# Reading an antibody interface with MJ1583, mutant by mutant

The target is MJ1583, a probable S-adenosyl-L-methionine-binding protein from Methanocaldococcus jannaschii.

Target sequence: MYYLKPIGVVEQNENYTVLNIFDEFVEGLDGLKEGDYIIVLVWFHKNDSEEKRKILKVHPRGDINNPLKGVFATRSPYRPNPIGKYTVKIHKIYRNKIFIDKIDAYNETPIIDIKIFSEKLDCPKI

Starting antibody Fv, numbered sequentially along each chain: VH: QVQLVQSGAEVKKPGASVKVSCKASGYTSQYGPYNWMRQAPGQGLEWMGWIYPYSGVTKYADKFQGRVTFTLDTSISTAYMELSRLRSDDTAVYYCARGEGYKSPFEYWGQGTLVTVSS VL: DVVMTQSPLSLPVTLGQPASISCRSSQSLSIFPIYEELHWYLQKPGQSPQLLIYKASKKASGVPDRFSGSGSGTDFTLKISRVEAEDVGVYYCMQKLDSSPTFGQGTKLEIK

Every structure and outcome here is computed, so a prediction, not an assay, decides each verdict.

## Heavy CDR2 and light CDR1

In the starting design, our first reference, heavy Tyr52 lies against target Phe22, Asp23 and Glu24 and hydrogen-bonds to the Asp23 backbone, while heavy Gly101 grazes target Val9. Does changing heavy tyrosine 52 to arginine and heavy glycine 101 to arginine hurt binding?

Prediction: No, the pair is essentially neutral, and the reference stays. Heavy Arg52 touches only target Asp23, while heavy Arg101 reaches target Phe22 and forms a salt bridge with Glu24. Gains may offset losses.

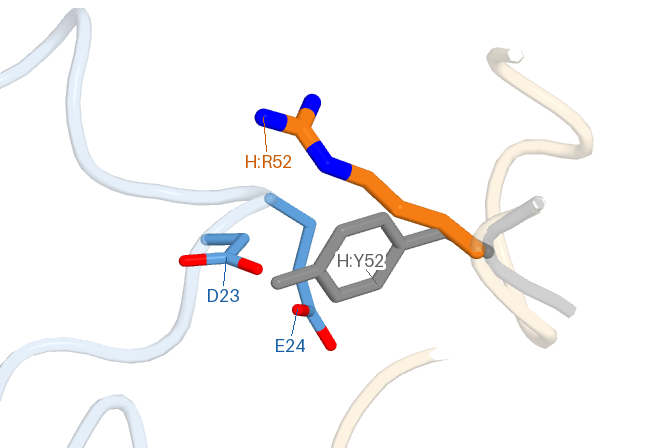
Heavy tyrosine 52 to arginine, with the old side chain in gray overlaid on the new pose, the new one in orange, and target Asp23 and Glu24 in blue. Throughout, dashed lines are the polar contacts of just the one model drawn; the description keeps to bonds found in a majority of the models.

Light Phe32 rests on target Tyr16, Lys92 and Phe99. Light Tyr35 contacts target Tyr16, Val18, Lys97 and Phe99 and hydrogen-bonds to Glu11, Asn20 and Lys97. Does the antibody bind better with light phenylalanine 32 to methionine and light tyrosine 35 to methionine?

Prediction: No, worse. The methionines keep much of the packing but lose the hydrogen bonds and the contact with target Lys92. Flexible side chains without a hydroxyl may be poor substitutes here, though either edit could be responsible.

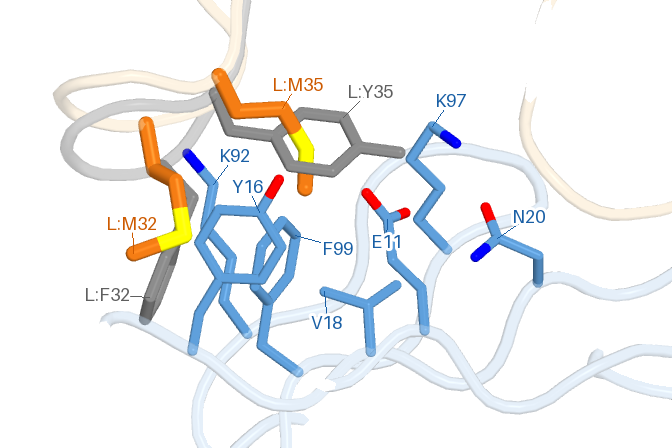
Light phenylalanine 32 to methionine and tyrosine 35 to methionine, with target Glu11, Tyr16, Asn20, Lys92, Lys97 and Phe99.

How does light phenylalanine 32 to valine rank on its own, removing the ring that meets target Tyr16, Lys92 and Phe99?

Prediction: Level with the reference. Valine gives up target Tyr16 but keeps Lys92 and Phe99, and light Ile31 now leans on that lysine too. This smaller hydrophobic patch seems sufficient.

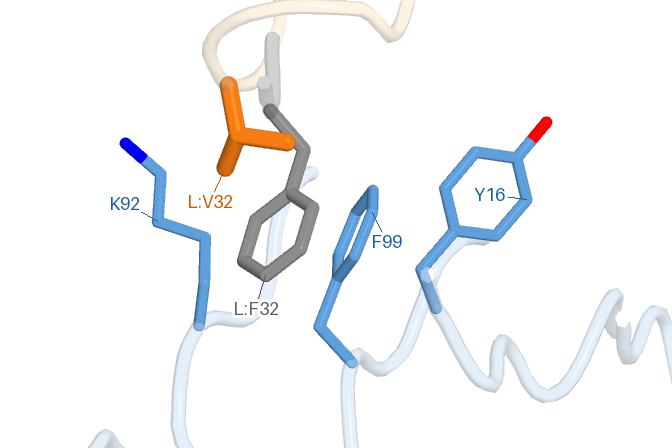
Light phenylalanine 32 to valine, with target Tyr16, Lys92 and Phe99.

Changing heavy tyrosine 52 to asparagine replaces the ring over target Phe22, Asp23 and Glu24 with a short amide. Is binding stronger or weaker?

Prediction: Neither; about equal. Asparagine only brushes target Glu24, while heavy Tyr31 and Tyr102 pick up target Val9. The ring appears dispensable, perhaps because other contacts adjust.

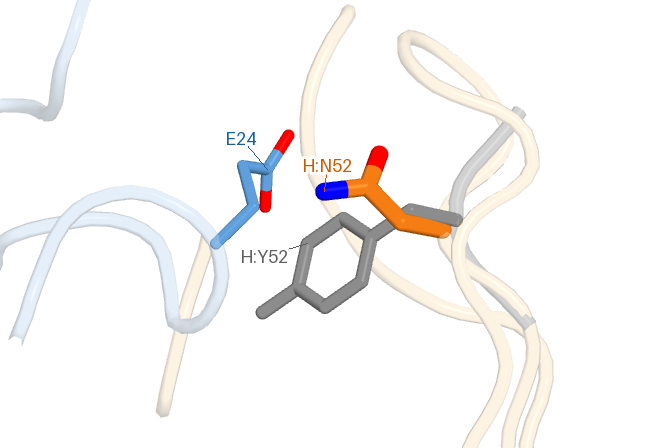
Heavy tyrosine 52 to asparagine near target Glu24, with the old binder overlaid on the new pose.

## The CDR3 loops and their neighbours

Heavy Tyr102 sits against target Glu11, Asn107 and Glu108, hydrogen-bonding to Asn107, and light Glu37 forms a salt bridge with target Lys97. Before heavy tyrosine 102 to arginine and light glutamate 37 to glutamine go on an order sheet, do they hurt binding?

Prediction: Yes, binding suffers badly. The mutant cannot be placed reliably on the target, so its contacts are unknown. Neutralizing the partner of target Lys97 is a plausible cause, but the two edits are not separated.

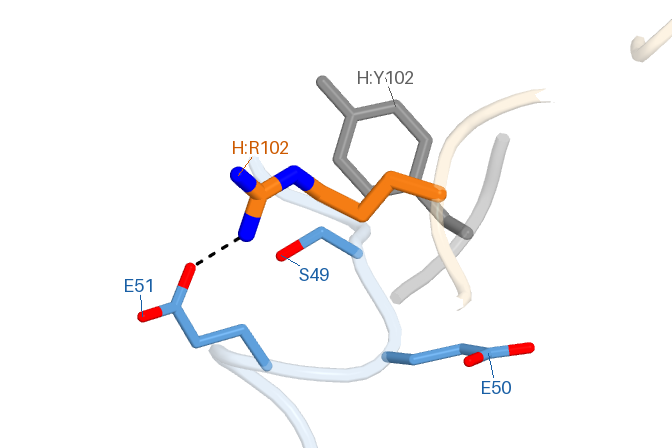
Heavy tyrosine 102 to arginine, with target Ser49, Glu50 and Glu51 and the old binder overlaid on the new pose.

Light Gln27 has no consistent contact with the target. Does the antibody bind better with light glutamine 27 to phenylalanine?

Prediction: No, about the same. The ring merely skims target Tyr94, probably burying too little surface to matter.

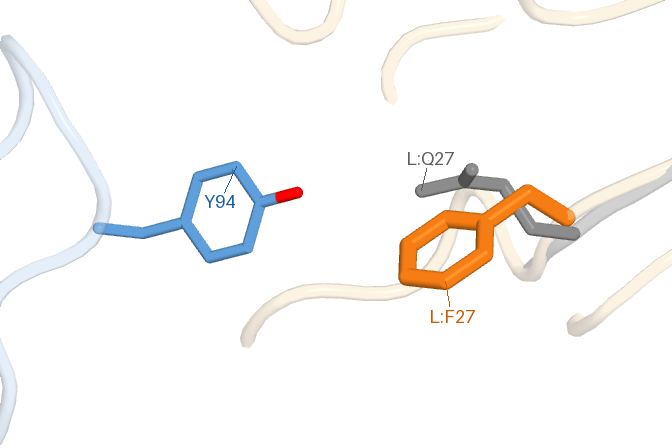
Light glutamine 27 to phenylalanine, with target Tyr94.

Light Ser99 just reaches target Asp23 and Arg95, and heavy Tyr52 covers target Phe22 through Glu24. Where does a mutant with heavy tyrosine 52 to isoleucine and light serine 99 to glutamate rank?

Prediction: Level with the reference. Isoleucine finds no lasting contact, and the glutamate lands near the like charge of target Asp23. A shift in pose may compensate, as heavy Ser29 hydrogen-bonds to target Glu108 and heavy Tyr31 gains target Val9 and Pro110.

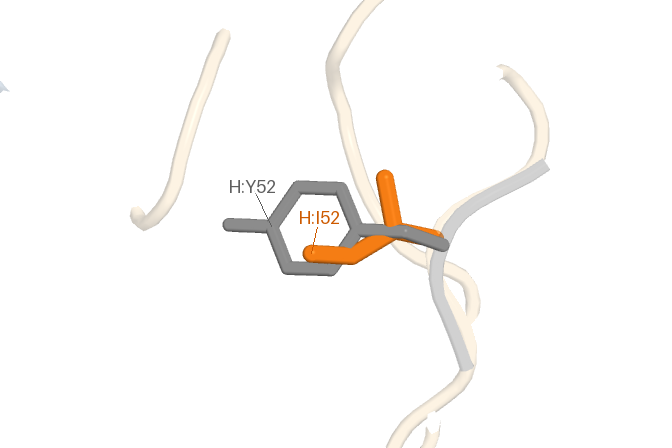
Heavy tyrosine 52 to isoleucine, with the old binder overlaid on the new pose and no target residue near enough to draw.

Changing heavy tyrosine 102 to lysine puts a positive charge where the ring meets target Glu11, Asn107 and Glu108. Stronger binding, or weaker?

Prediction: Neither; about equal. Lysine touches target Val9 and forms a salt bridge with Glu108, apparently a fair trade. This tolerance casts suspicion on light glutamate 37 to glutamine in the earlier pair, although lysine is an imperfect stand-in for arginine.

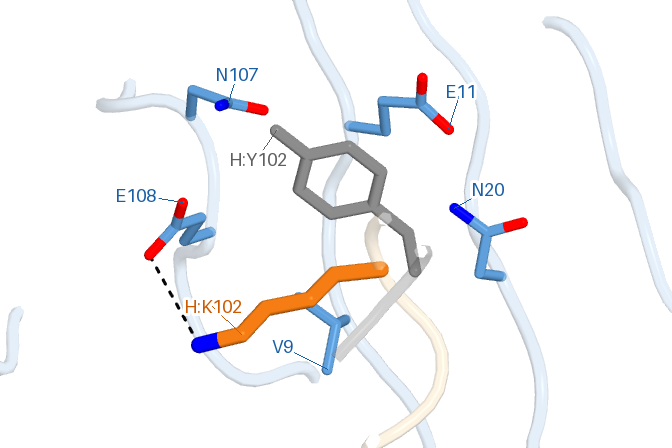
Heavy tyrosine 102 to lysine, with target Val9, Glu11, Asn20, Asn107 and Glu108.

## Around target Tyr16 and Phe22

Light Ile34 rests against target Asn15, while heavy Tyr52 still covers target Phe22 through Glu24. Does combining heavy tyrosine 52 to arginine with light isoleucine 34 to glycine hurt binding?

Prediction: No, it helps, and both edits enter the new reference. The pose shifts, with heavy Arg52 lying on target Phe22 and forming a salt bridge with Glu24. Light Gly34 grazes target Tyr16, and heavy Ser29 hydrogen-bonds to target Glu108. Glycine may give the loop room to settle while arginine complements an acidic patch, but neither edit is tested alone against the start.

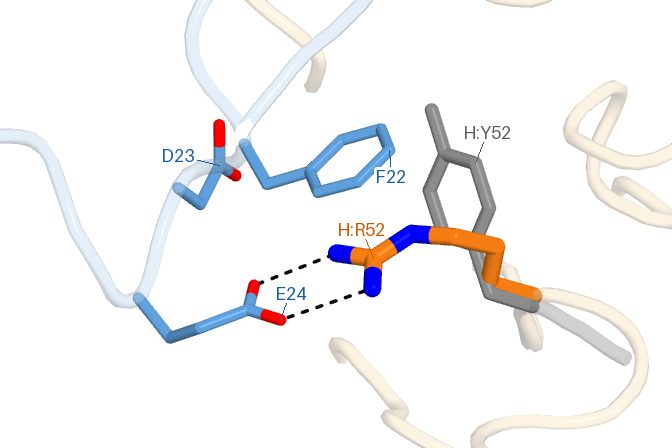
Heavy tyrosine 52 to arginine near target Phe22, Asp23 and Glu24, with the old binder overlaid on the new pose.

Light Phe32 now spans target Tyr16, His91, Lys92 and Phe99. Is binding better with light phenylalanine 32 to isoleucine?

Prediction: No, slightly worse. Isoleucine holds target Tyr16 and Phe99 but misses His91 and Lys92. Valine, neutral in the earlier reference, keeps target Lys92, so that contact may matter more than size alone.

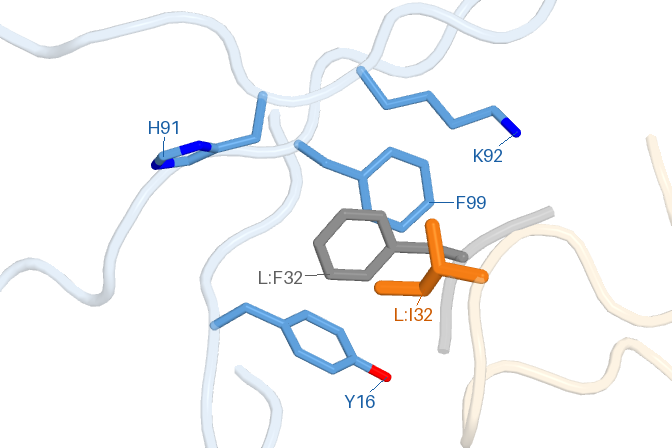
Light phenylalanine 32 to isoleucine, with target Tyr16, His91, Lys92 and Phe99.

Heavy Tyr31 nestles among target Pro6, Val9, Phe22 and Pro110. How does heavy tyrosine 31 to phenylalanine rank?

Prediction: Level with the reference. Phenylalanine keeps the same partners, suggesting that this nonpolar patch has little use for the hydroxyl.

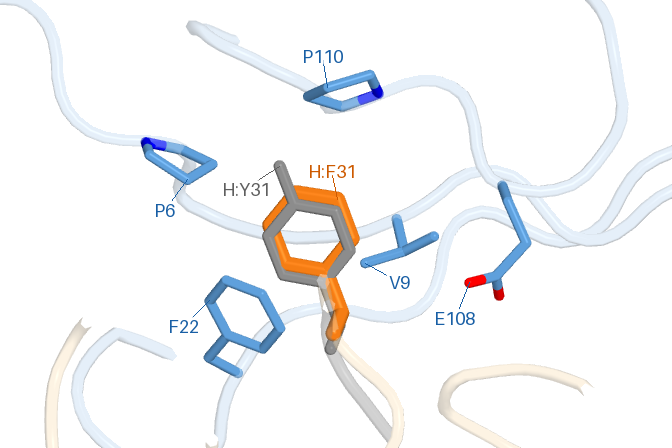
Heavy tyrosine 31 to phenylalanine, with target Pro6, Val9, Phe22, Glu108 and Pro110.

Light Pro33 makes only glancing contact with target Tyr16. Is binding stronger or weaker with light proline 33 to phenylalanine?

Prediction: Neither; about equal. The new residue hydrogen-bonds to target Tyr16 through its backbone, but its ring finds nothing to rest on, which may explain why the bulk adds little.

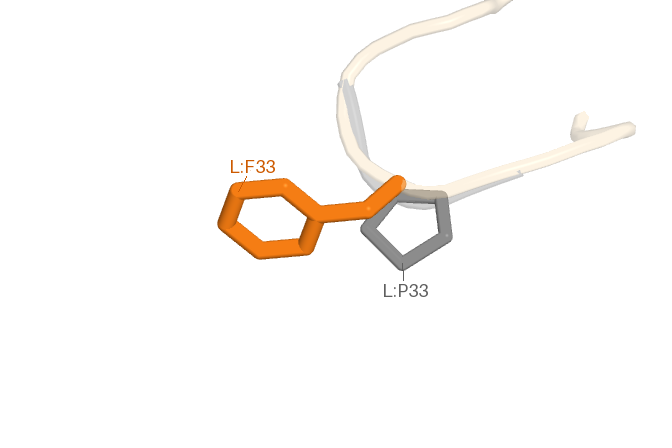
Light proline 33 to phenylalanine, with no target residue near enough to draw.

Light Phe32 covers target Tyr16, His91, Lys92 and Phe99. Light Tyr35 hydrogen-bonds to target Glu11 and also contacts Asn13, Tyr16, Val18, Lys97 and Phe99. Do light phenylalanine 32 to leucine and light tyrosine 35 to glutamine hurt binding?

Prediction: Yes, binding suffers. Leucine loses only target His91. Glutamine hydrogen-bonds to target Asn13 but lets go of Glu11, Val18 and Lys97. The contacts suggest the tyrosine is the greater loss, though no single edit confirms it.

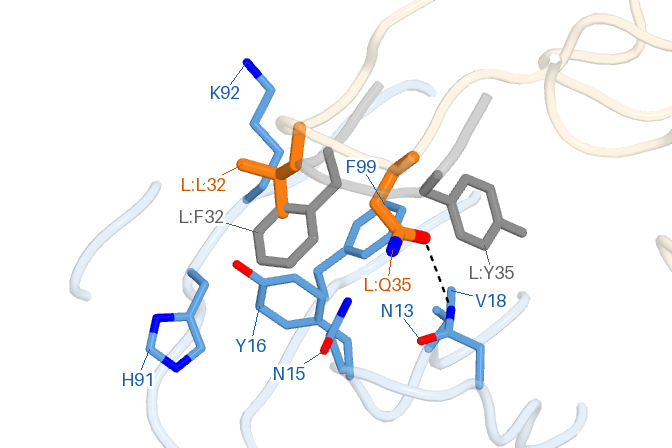
Light phenylalanine 32 to leucine and tyrosine 35 to glutamine, with target Asn13, Tyr16, Val18, His91, Lys92 and Phe99.

## The heavy chain at target Asp23 and Glu24

Heavy Arg52 touches target Phe22 and pairs with the charge of Glu24. Does the antibody bind better with heavy arginine 52 to phenylalanine?

Prediction: Yes, slightly, and this mutant becomes the reference. The ring lies against both target residues, while heavy Tyr54 hydrogen-bonds to the backbone of target Pro6 and heavy Ser55 to target Glu24. Together these may just outweigh the lost salt bridge.

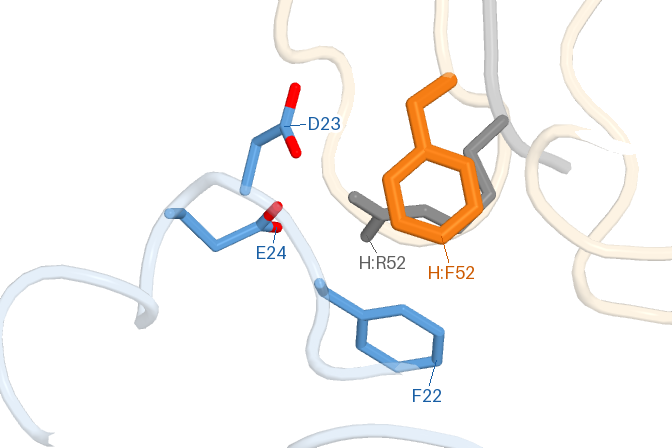
Heavy arginine 52 to phenylalanine, with target Phe22, Asp23 and Glu24.

With heavy Phe52 on target Phe22 and Glu24, heavy Lys103 forms a salt bridge with target Asp23 and touches Asn96. How does heavy phenylalanine 52 to arginine plus heavy lysine 103 to alanine rank?

Prediction: Above the reference, and both edits carry forward. Heavy Arg52 regains its bridge to target Glu24, heavy Ala103 meets target Glu11, and heavy Lys59 takes over the pairing with target Asp23.

Only the alanine distinguishes this mutant from the earlier, lower-ranked reference with heavy Arg52, so it earns the credit. A short side chain may let the loop fit more comfortably while another lysine supplies the charge.

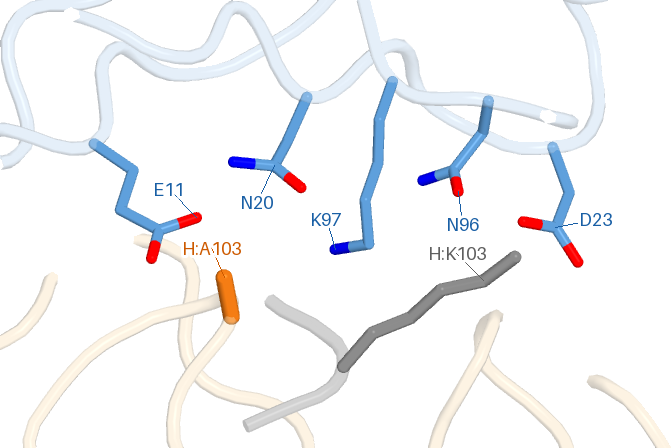
Heavy lysine 103 to alanine, with target Glu11, Asn20, Asp23, Asn96 and Lys97.

## The CDR1 rings and heavy CDR3

Heavy Tyr31 sits on target Pro6, Val9, Phe22 and Pro110, and light Phe32 on target Tyr16, His91, Lys92 and Phe99. Is binding stronger or weaker with heavy tyrosine 31 to aspartate and light phenylalanine 32 to glutamine?

Prediction: Weaker. Aspartate retains only target Val9 and Phe22, and glutamine only target Phe99. Smaller polar groups probably cover these surfaces poorly, though each edit's share is unknown.

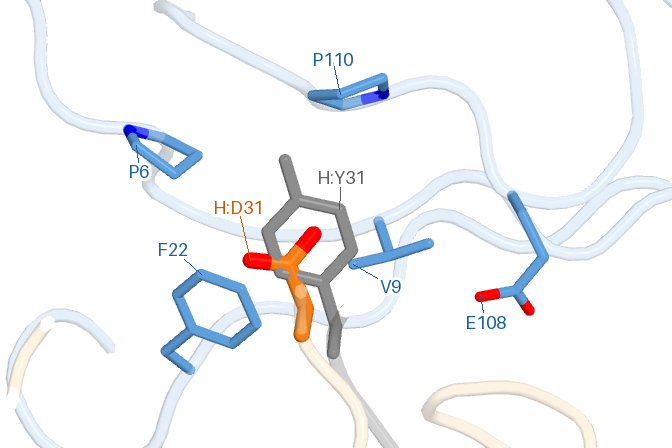
Heavy tyrosine 31 to aspartate, with target Pro6, Val9, Phe22, Glu108 and Pro110.

Changing light phenylalanine 32 to tyrosine adds a hydroxyl to the ring facing target Tyr16, His91, Lys92 and Phe99. Does it hurt binding?

Prediction: No, it is essentially neutral. Tyrosine slips off target Tyr16 but keeps the other partners, which seems to be enough.

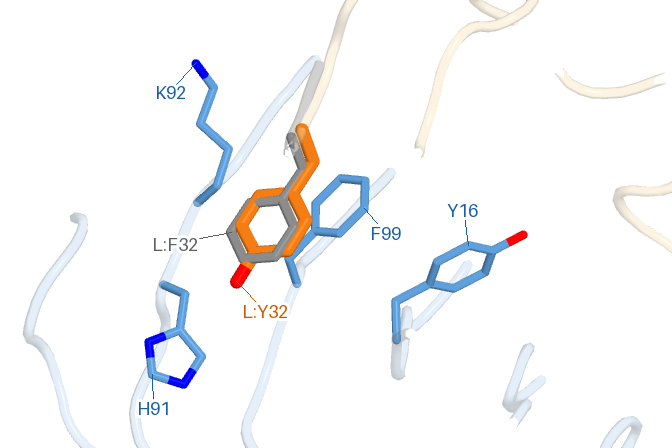
Light phenylalanine 32 to tyrosine, with target Tyr16, His91, Lys92 and Phe99.

Heavy Gly101 lightly brushes target Glu108, and light Phe32 still meets target Tyr16, His91, Lys92 and Phe99. Is binding better with heavy glycine 101 to arginine and light phenylalanine 32 to tyrosine?

Prediction: No, about the same. Tyrosine preserves the ring's contacts, and arginine lies along target Asn107 and Glu108 without a salt bridge. The added contact may only repay the cost of ordering a long side chain.

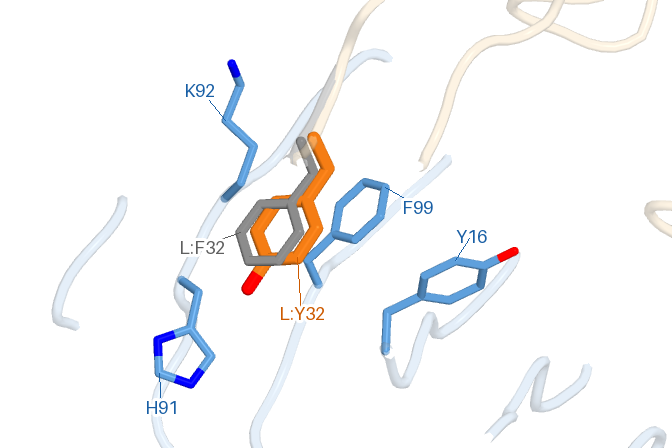
Light phenylalanine 32 to tyrosine in the double mutant, with target Tyr16, His91, Lys92 and Phe99.

## The whole interface

The best design of the series carries heavy tyrosine 52 to arginine, heavy lysine 103 to alanine and light isoleucine 34 to glycine. It is predicted to bind far better than the start, with a confidently modelled interface.

Its sequence: VH: QVQLVQSGAEVKKPGASVKVSCKASGYTSQYGPYNWMRQAPGQGLEWMGWIRPYSGVTKYADKFQGRVTFTLDTSISTAYMELSRLRSDDTAVYYCARGEGYASPFEYWGQGTLVTVSS VL: DVVMTQSPLSLPVTLGQPASISCRSSQSLSIFPGYEELHWYLQKPGQSPQLLIYKASKKASGVPDRFSGSGSGTDFTLKISRVEAEDVGVYYCMQKLDSSPTFGQGTKLEIK

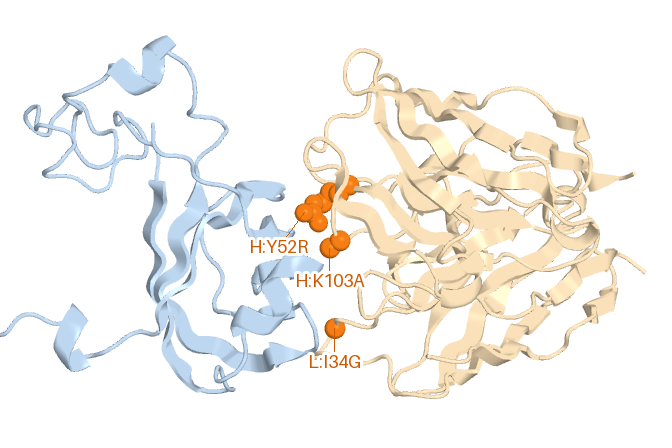
The final complex, with the target in pale blue, the binder in pale orange and side chains that differ from the start as orange spheres.

On the light chain, the predictions favor hydrophobic cover around target Phe99, supplied by light Ile31, Phe32 and Tyr35. Light position 32 accepts phenylalanine or tyrosine, and valine in the starting design, all of which reach target Lys92. Light Tyr35 offers both a ring and hydrogen bonds, while light Glu37 and Lys55 pair with target Lys97 and Glu11. Mutants replacing light Tyr35 or Glu37 all rank lower, though each carries a second edit.

On the heavy chain, they favor an aromatic ring at position 31 over target Pro6, Val9, Phe22 and Pro110, and alanine over lysine at heavy position 103. Heavy Arg52 and Lys59 complement target Glu24 and Asp23, although heavy position 52 is permissive and phenylalanine does slightly better in the one direct comparison. Glycine at light position 34 belongs to every improved design, without being tested alone.

The predictions argue against trading the interface rings of the CDR1 loops for flexible or polar side chains, and for caution in neutralizing light Glu37. They show no reward for extra bulk at the rim, such as light positions 27 and 33.